# Redesigning a minibinder against sirohydrochlorin cobaltochelatase

The starting design is a 71-residue minibinder that lays two helices against sirohydrochlorin cobaltochelatase from Methanocorpusculaceae (possibly a single domain of it).

Target: MINPAGKYYSMTKCRILLIGHGSRSGESAEVLEKTASFMQELSDHPIHHAFLEFTAPSVPEALCALKKTDAEELVVVPMLLAKGTHTEKTIPELLGLPAGEKSGSIRFADGRTVPVRCAEPLGADRRIAEILLQRAEDLSA

Starting design: SEEDERILAALIQRLKELREERDALVKAVEDMEESGEISEEEAQARKDKIYETYMKLSHAVLHQMVAVFNN

Computed backbone of the complex, before any changes:
Amino acid sequence: MINPAGKYYSMTKCRILLIGHGSRSGESAEVLEKTASFMQELSDHPIHHAFLEFTAPSVPEALCALKKTDAEELVVVPMLLAKGTHTEKTIPELLGLPAGEKSGSIRFADGRTVPVRCAEPLGADRRIAEILLQRAEDLSA
Amino acid sequence: SEEDERILAALIQRLKELREERDALVKAVEDMEESGEISEEEAQARKDKIYETYMKLSHAVLHQMVAVFNN
């Protein structure tokens, strides 16, 4: 359901989990964390984050915490450019979804079964192209 | 369940311990490089090994957590 401003009013307690790859250095973690912060400025839904490798919290750690909340829906968003092993296999497996499935349900700590949906990775997008061109143009200054 | 929650808490604690051990080992290697005891190349090789070991051990713990979720 979308209001005239194109923004969902929170009729269901939805939580968003932003997943990044993680890295040995802290730099990519800072990027994901700041992106989650920007998402929170734009959304009434609580924004959570997790990392696939190296960096805390891991996806299972974040899920453990999320399963103790009052969420009625969980939406998982990979901050990854393209489909690959992580989006098609690793993330679904960590969520307990059947192989190749991007949606299903998970058991919460209070016994509820909560729907889970995985978004597609970023893919090709004009907004990404604009950012990249700006980076190139910055070198001409 | 209470038993599942105790198991998960222990696994989370194990992950924290693995990260602390990893970070301590990495810091020791970086200190040796800064002091000149080892080269930049040797420091990188040692850090690569520390991270490889961490990845294997942490993945085992993460798989155990997922198994508890699916009980």

The binder's first helix runs along target Lys68, Cys64 and Glu61 to a loop carrying Phe54. Its second helix reaches from target Arg24 past that loop to Pro60, Leu63, Lys67 and Leu94.

Every structure and outcome here comes from computation, not from measurement. Each mutant is compared with the template, the best design so far, and its mutations carry forward only if it improves on that design. Mutations always refer to the binder.

## 1. Leu62→Thr/Asn70→Gln

Binder Leu62 rests on target Ser58 and Pro60, and Asn70 grazes target Gly96. Does this mutant hold the target more firmly than the starting design?

Yes, the predicted hold is firmer, and this becomes the template. Thr62 keeps only target Pro60, while Gln70 brushes target Gly96 and Arg107. A polar residue may suit position 62, but the contacts don't explain the gain or show which mutation brings it.

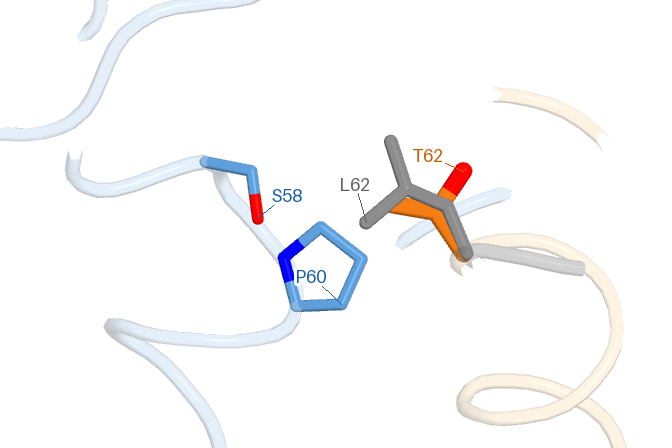
Leu62→Thr near target Ser58 and Pro60, with the old side chain gray, the new one orange and target residues blue. These views use one predicted model apiece and draw its polar contacts as dashes; only those that persist from model to model count as bonds in the text.

## 2. Thr62→Met/Met65→Lys

Both original residues lie against target Pro60, and Met65 also meets target Glu61. What does this pair do to the interaction?

It loosens the predicted interaction greatly, leaving no reliable placement for the binder. Burying lysine's charge against a proline ring could be costly, though Met62 may contribute.

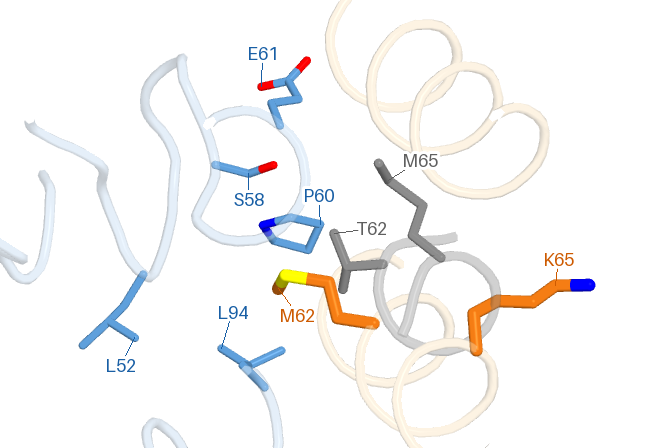
Thr62→Met/Met65→Lys near target Ser58, Pro60 and Glu61.

## 3. Arg22→Ala/Tyr54→Phe

Binder Arg22 hydrogen-bonds to the backbone of target Phe54, and binder Tyr54 leans on that same residue. Do these mutations improve recognition?

No, predicted recognition is far worse. The binder's new phenylalanine preserves the packing, but Ala22 makes no lasting contact. The missing backbone hydrogen bond is the likelier cause.

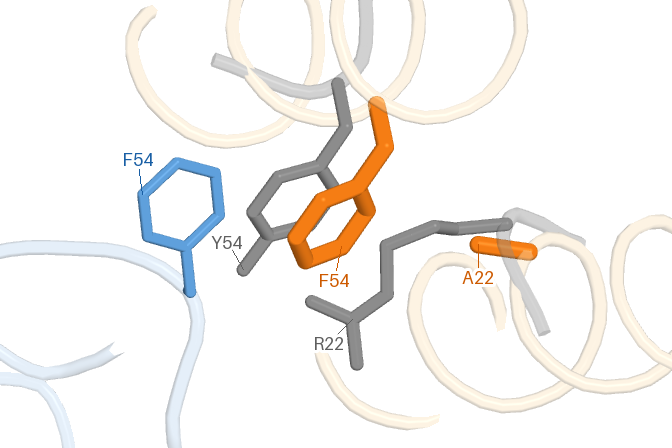
Arg22→Ala/Tyr54→Phe around target Phe54.

## 4. Phe69→Met/Asn71→Gln

Binder Phe69 covers target Pro60, Leu63, Cys64 and Lys67, while Asn71 forms a backbone hydrogen bond with target Arg107. Is the target bound more firmly after these changes?

No, about as firmly in the prediction, so the template stays. Met69 covers the same patch and adds a backbone hydrogen bond with target Lys67, while Gln71 only skims Arg107. Binder Val66 gains target Pro60, and Gln70 settles on Gly96. Flexible, nonpolar methionine apparently can stand in for the ring.

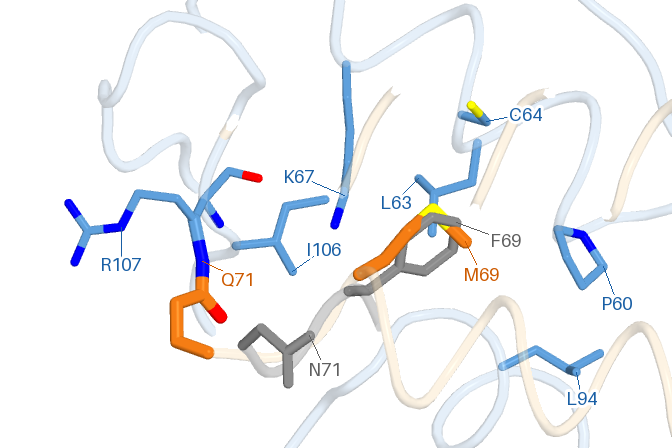
Phe69→Met/Asn71→Gln with target Pro60, Leu63, Cys64, Lys67 and Arg107.

## 5. Arg19→Tyr/Val66→Ala

Binder Arg19 lies on target Ala56 and forms a salt bridge with Glu61, while Val66 touches target Leu94. How does the interaction respond?

It is predicted to loosen sharply, and the binder's position becomes uncertain. Tyrosine cannot supply the positive charge, and alanine has less nonpolar reach. Either loss could matter.

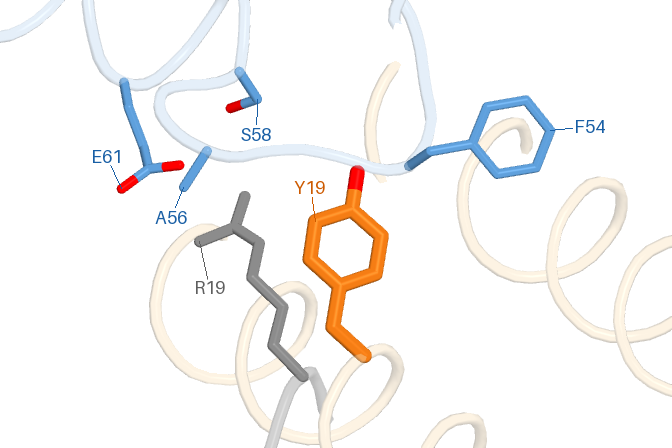
Arg19→Tyr near target Phe54, Ala56 and Glu61.

## 6. Leu15→Met/Phe69→His

Binder Leu15 sits against target Glu61, and Phe69 fills the patch around target Leu63. Does this mutant recognize the target better?

No, modelled recognition worsens. Met15 retains target Glu61, and binder Gln70 packs against Gly96. His69 keeps the patch and adds hydrogen bonds to target Lys67 and the Pro60 backbone. These may not repay burying a polar ring, although Met15 could also be responsible.

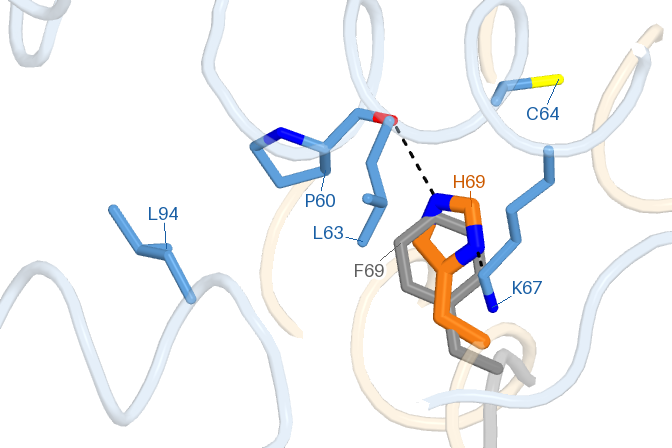
Phe69→His among target Pro60, Leu63, Cys64 and Lys67.

## 7. Tyr54→Met/Phe69→Ile

The binder's Tyr54 ring meets target Phe54, and its Phe69 ring spans target Pro60 to Lys67. Is the hold firmer without these aromatics?

No, it is computed to be less firm. Met54 has no stable partner, and Ile69 misses target Leu63. New hydrogen bonds involving the backbone, from Ile69 to target Lys67 and from Gln70 to target Glu93, seem not to offset the lost packing.

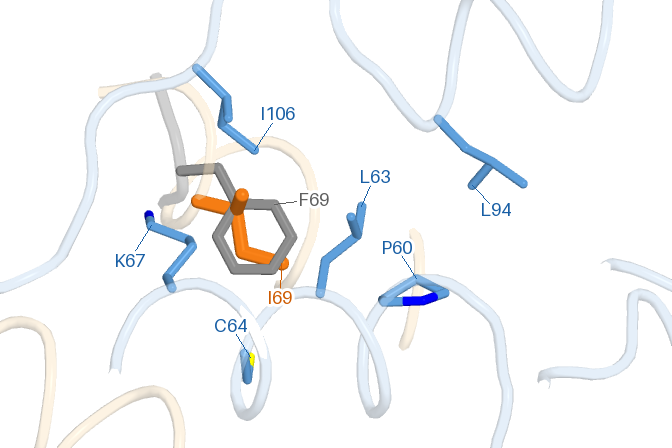
Phe69→Ile beside target Pro60, Leu63, Cys64 and Lys67.

## 8. Ile12→His/Met55→Ala

Binder Ile12 nestles against target Cys64, while Met55 just reaches target Glu53. What happens to the interaction?

The model loosens it severely and finds no dependable binding arrangement. Polar histidine may fit poorly against cysteine, or Met55 may matter more than its light contact suggests.

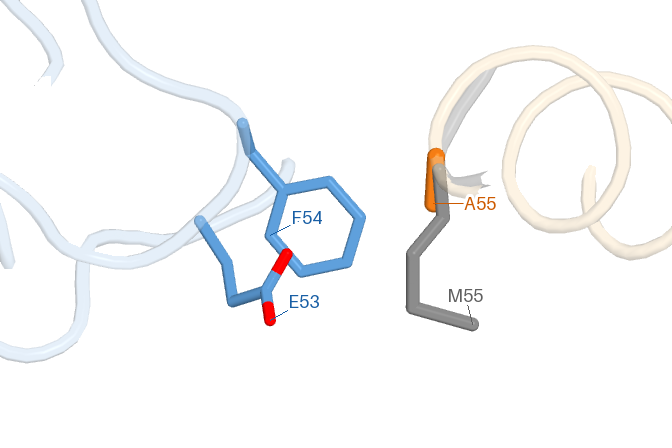
Met55→Ala near target Glu53 and Phe54, with the mutant laid onto the earlier design's pose.

## 9. Glu5→Tyr/Met65→Val

Binder Glu5 forms a salt bridge with target Lys68, and Met65 lies across target Pro60 and Glu61. Does recognition improve?

No, predicted recognition falls steeply. Tyr5 meets target Lys68 without a charge pair, and short Val65 hardly reaches Pro60. Binder Ile12 and Leu15 pick up target Pro60, while Leu15 loses Glu61, Phe69 loses Pro60, and Tyr54 leaves target Phe54. This suggests that the whole binder shifts.

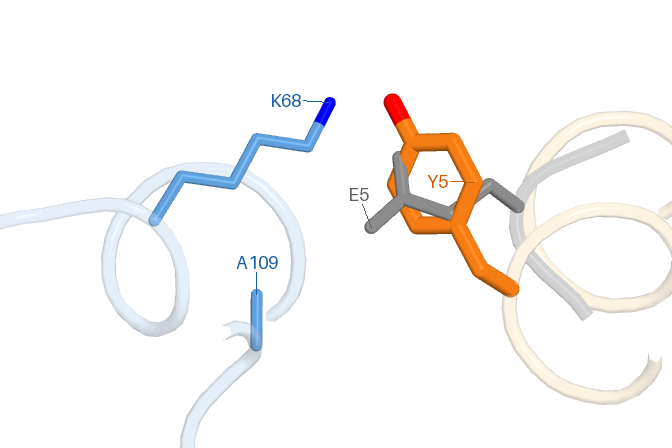
Glu5→Tyr near target Lys68 and Ala109.

## 10. Arg22→Val/Phe69→Leu

Binder Arg22 bonds to the backbone of target Phe54, and Phe69 occupies the patch that includes target Leu63. Does this mutant grip more firmly than the template?

No, the expected grip is much weaker. Val22 makes no consistent contact, Leu69 misses target Leu63, and binder Val66 trades target Leu94 for Pro60. Backbone-mediated hydrogen bonds from Leu69 to target Lys67 and from Gln70 to target Glu93 appear insufficient. As in mutant 3, losing Arg22 accompanies a large decline.

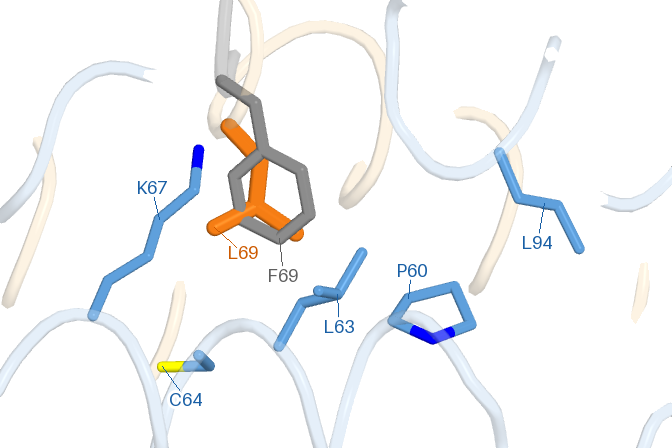
Phe69→Leu with target Pro60, Leu63, Lys67 and Leu94.

## 11. Asp48→Phe/Phe69→Leu

Binder Asp48 pairs with the charge of target Arg24, while Phe69 covers the Leu63 patch. What does this combination do to the interaction?

It loosens the predicted interaction. Phe48 only grazes target Arg24, and the contacts around Leu69 change as in mutant 10. The decline is smaller here, suggesting that Asp48→Phe costs less than Arg22→Val.

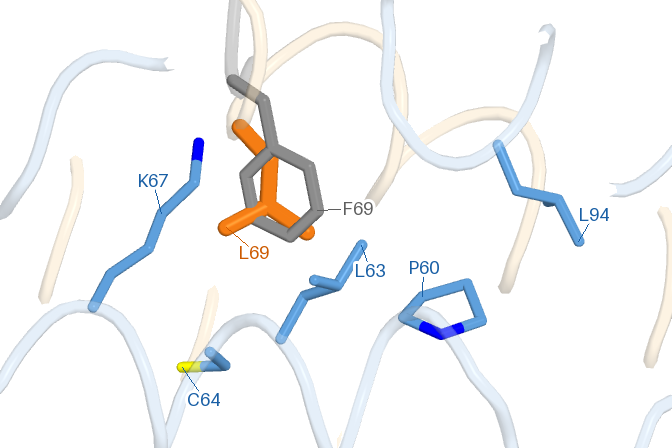
Phe69→Leu against target Pro60, Leu63, Cys64 and Lys67.

## 12. Glu5→Ala/Tyr54→Arg

Binder Glu5 pairs with target Lys68, and binder Tyr54 rests on target Phe54. Is the target better recognized with these replacements?

No, computed recognition is far poorer, with no trustworthy docked position. Alanine cannot form the salt bridge, and arginine puts a charge where a ring packed, so both are plausible causes.

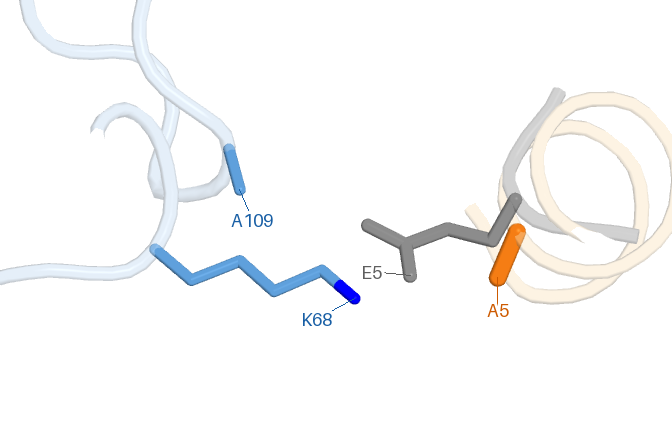
Glu5→Ala near target Lys68 and Ala109.

## 13. Leu15→Asn/Tyr54→Ile

Binder Leu15 contacts target Glu61, and binder Tyr54 contacts target Phe54. Does this pair leave the target more firmly bound?

No, much less firmly, the model predicts. Asn15 merely brushes target Ser58 and Glu61, and Ile54 keeps no regular contact. Both side chains probably fall short of the surfaces their predecessors covered.

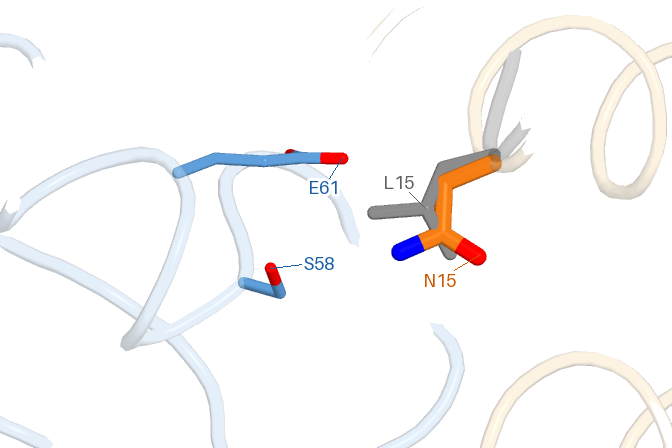
Leu15→Asn beside target Ser58 and Glu61.

## 14. Tyr51→Phe/Asn71→Gln

Binder Tyr51 lies against target Arg24 and Phe54, and Asn71 has its backbone hydrogen bond with target Arg107. How is the interaction affected?

The predicted interaction holds about level, and the template stays. Phe51 keeps both partners, while Gln71 loses steady contact. The tyrosine hydroxyl and the terminal hydrogen bond both look dispensable.

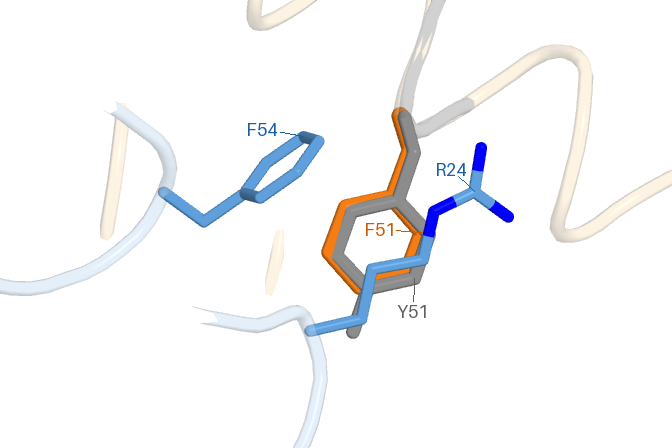
Tyr51→Phe with target Arg24 and Phe54.

## 15. Ile12→Leu/Arg19→Ile

Binder Ile12 touches target Cys64, while Arg19 meets target Ala56 and pairs with Glu61. Do these mutations confer better recognition?

No, predicted recognition drops heavily, and the binder cannot be placed with confidence. Losing the salt bridge is the more drastic chemical change and echoes mutant 5, but leucine's different shape may also matter.

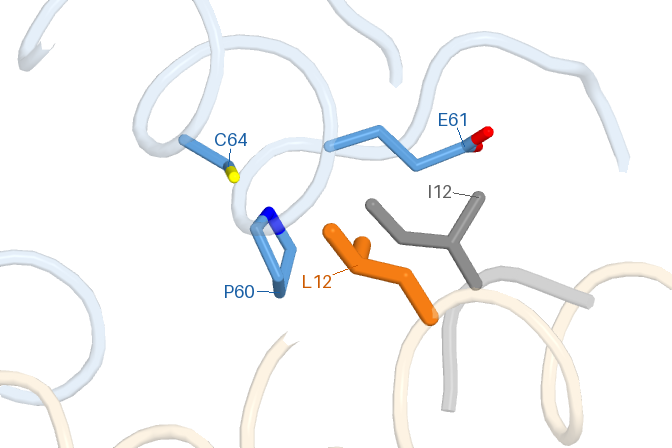
Ile12→Leu near target Pro60, Glu61 and Cys64.

## 16. His59→Lys/Thr62→Glu

Binder His59 hydrogen-bonds to target Glu53, and Thr62 sits on target Pro60. Is the target held more firmly than by the template?

Yes, more firmly in the model, and this mutant becomes the template. Lys59 bonds to the backbone of target Leu52 instead, and Glu62 stays on Pro60. Lysine's length may let it reach a backbone carbonyl, while glutamate's methylene groups can still pack. Neither mutation is tested alone.

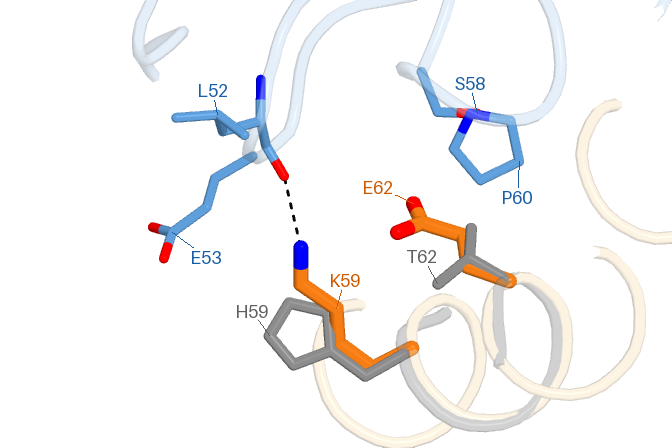
His59→Lys/Thr62→Glu with target Leu52, Glu53, Ser58 and Pro60.

## 17. Leu8→Phe/Asp48→Gln

Binder Leu8 lies against target Cys64, and Asp48 forms the salt bridge with target Arg24. What do these changes do to the interaction?

They are predicted to loosen it greatly. Phe8 still meets target Cys64, and Gln48 hydrogen-bonds to Arg24. The lost charge pair or the ring's bulk may contribute, but the contacts don't explain so large a drop.

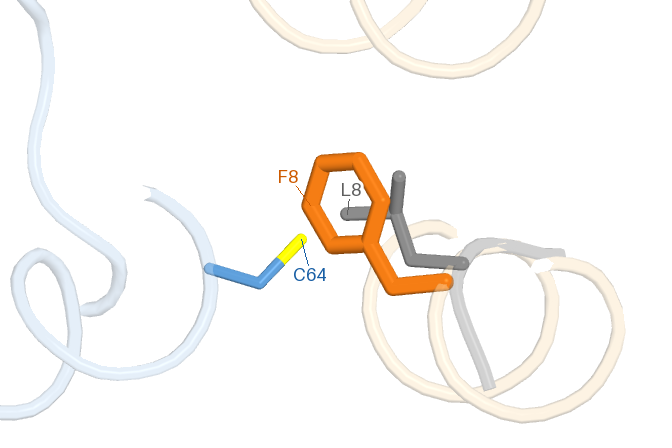
Leu8→Phe against target Cys64.

## What the target wants from a binder

The best design is mutant 16, which carries His59→Lys/Leu62→Glu/Asn70→Gln relative to the start and has a confidently predicted interface.

Final design: SEEDERILAALIQRLKELREERDALVKAVEDMEESGEISEEEAQARKDKIYETYMKLSKAVEHQMVAVFQN

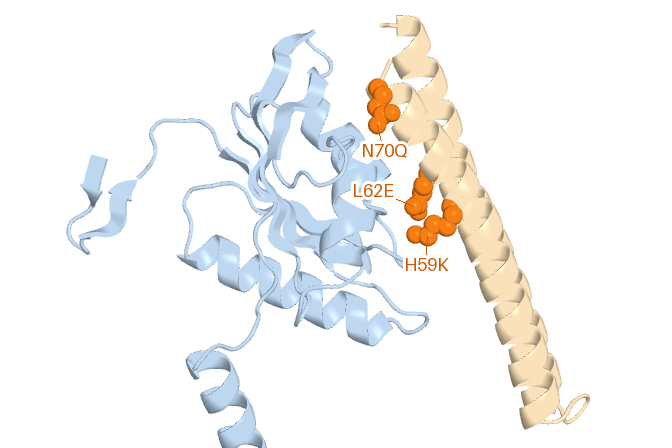
The final complex, with the target pale blue, the binder pale orange and side chains that differ from the start as orange spheres.

Because mutations come in pairs, preferences at single positions are inferences. The predictions favor a nonpolar core: binder Leu8 and Ile12 on target Cys64, Leu15 on Glu61, Met65 on Pro60 and Glu61, and Val66 on Leu94. Binder position 69 suits phenylalanine or methionine, nonpolar and long enough to reach target Leu63. Around target Phe54, they favor aromatic rings at binder positions 51 and 54, with Met55 alongside.

They also favor keeping the salt bridges from binder Glu5, Arg19 and Asp48 to target Lys68, Glu61 and Arg24, respectively. Long, basic side chains at binder positions 22 and 59 supply hydrogen bonds to the target backbone at Phe54 and Leu52. Binder position 62 accepts polar threonine or glutamate, and position 71 appears forgiving.

The predictions argue against removing those charges, shortening the core side chains or making them polar, and trading nonpolar coverage for extra hydrogen bonds.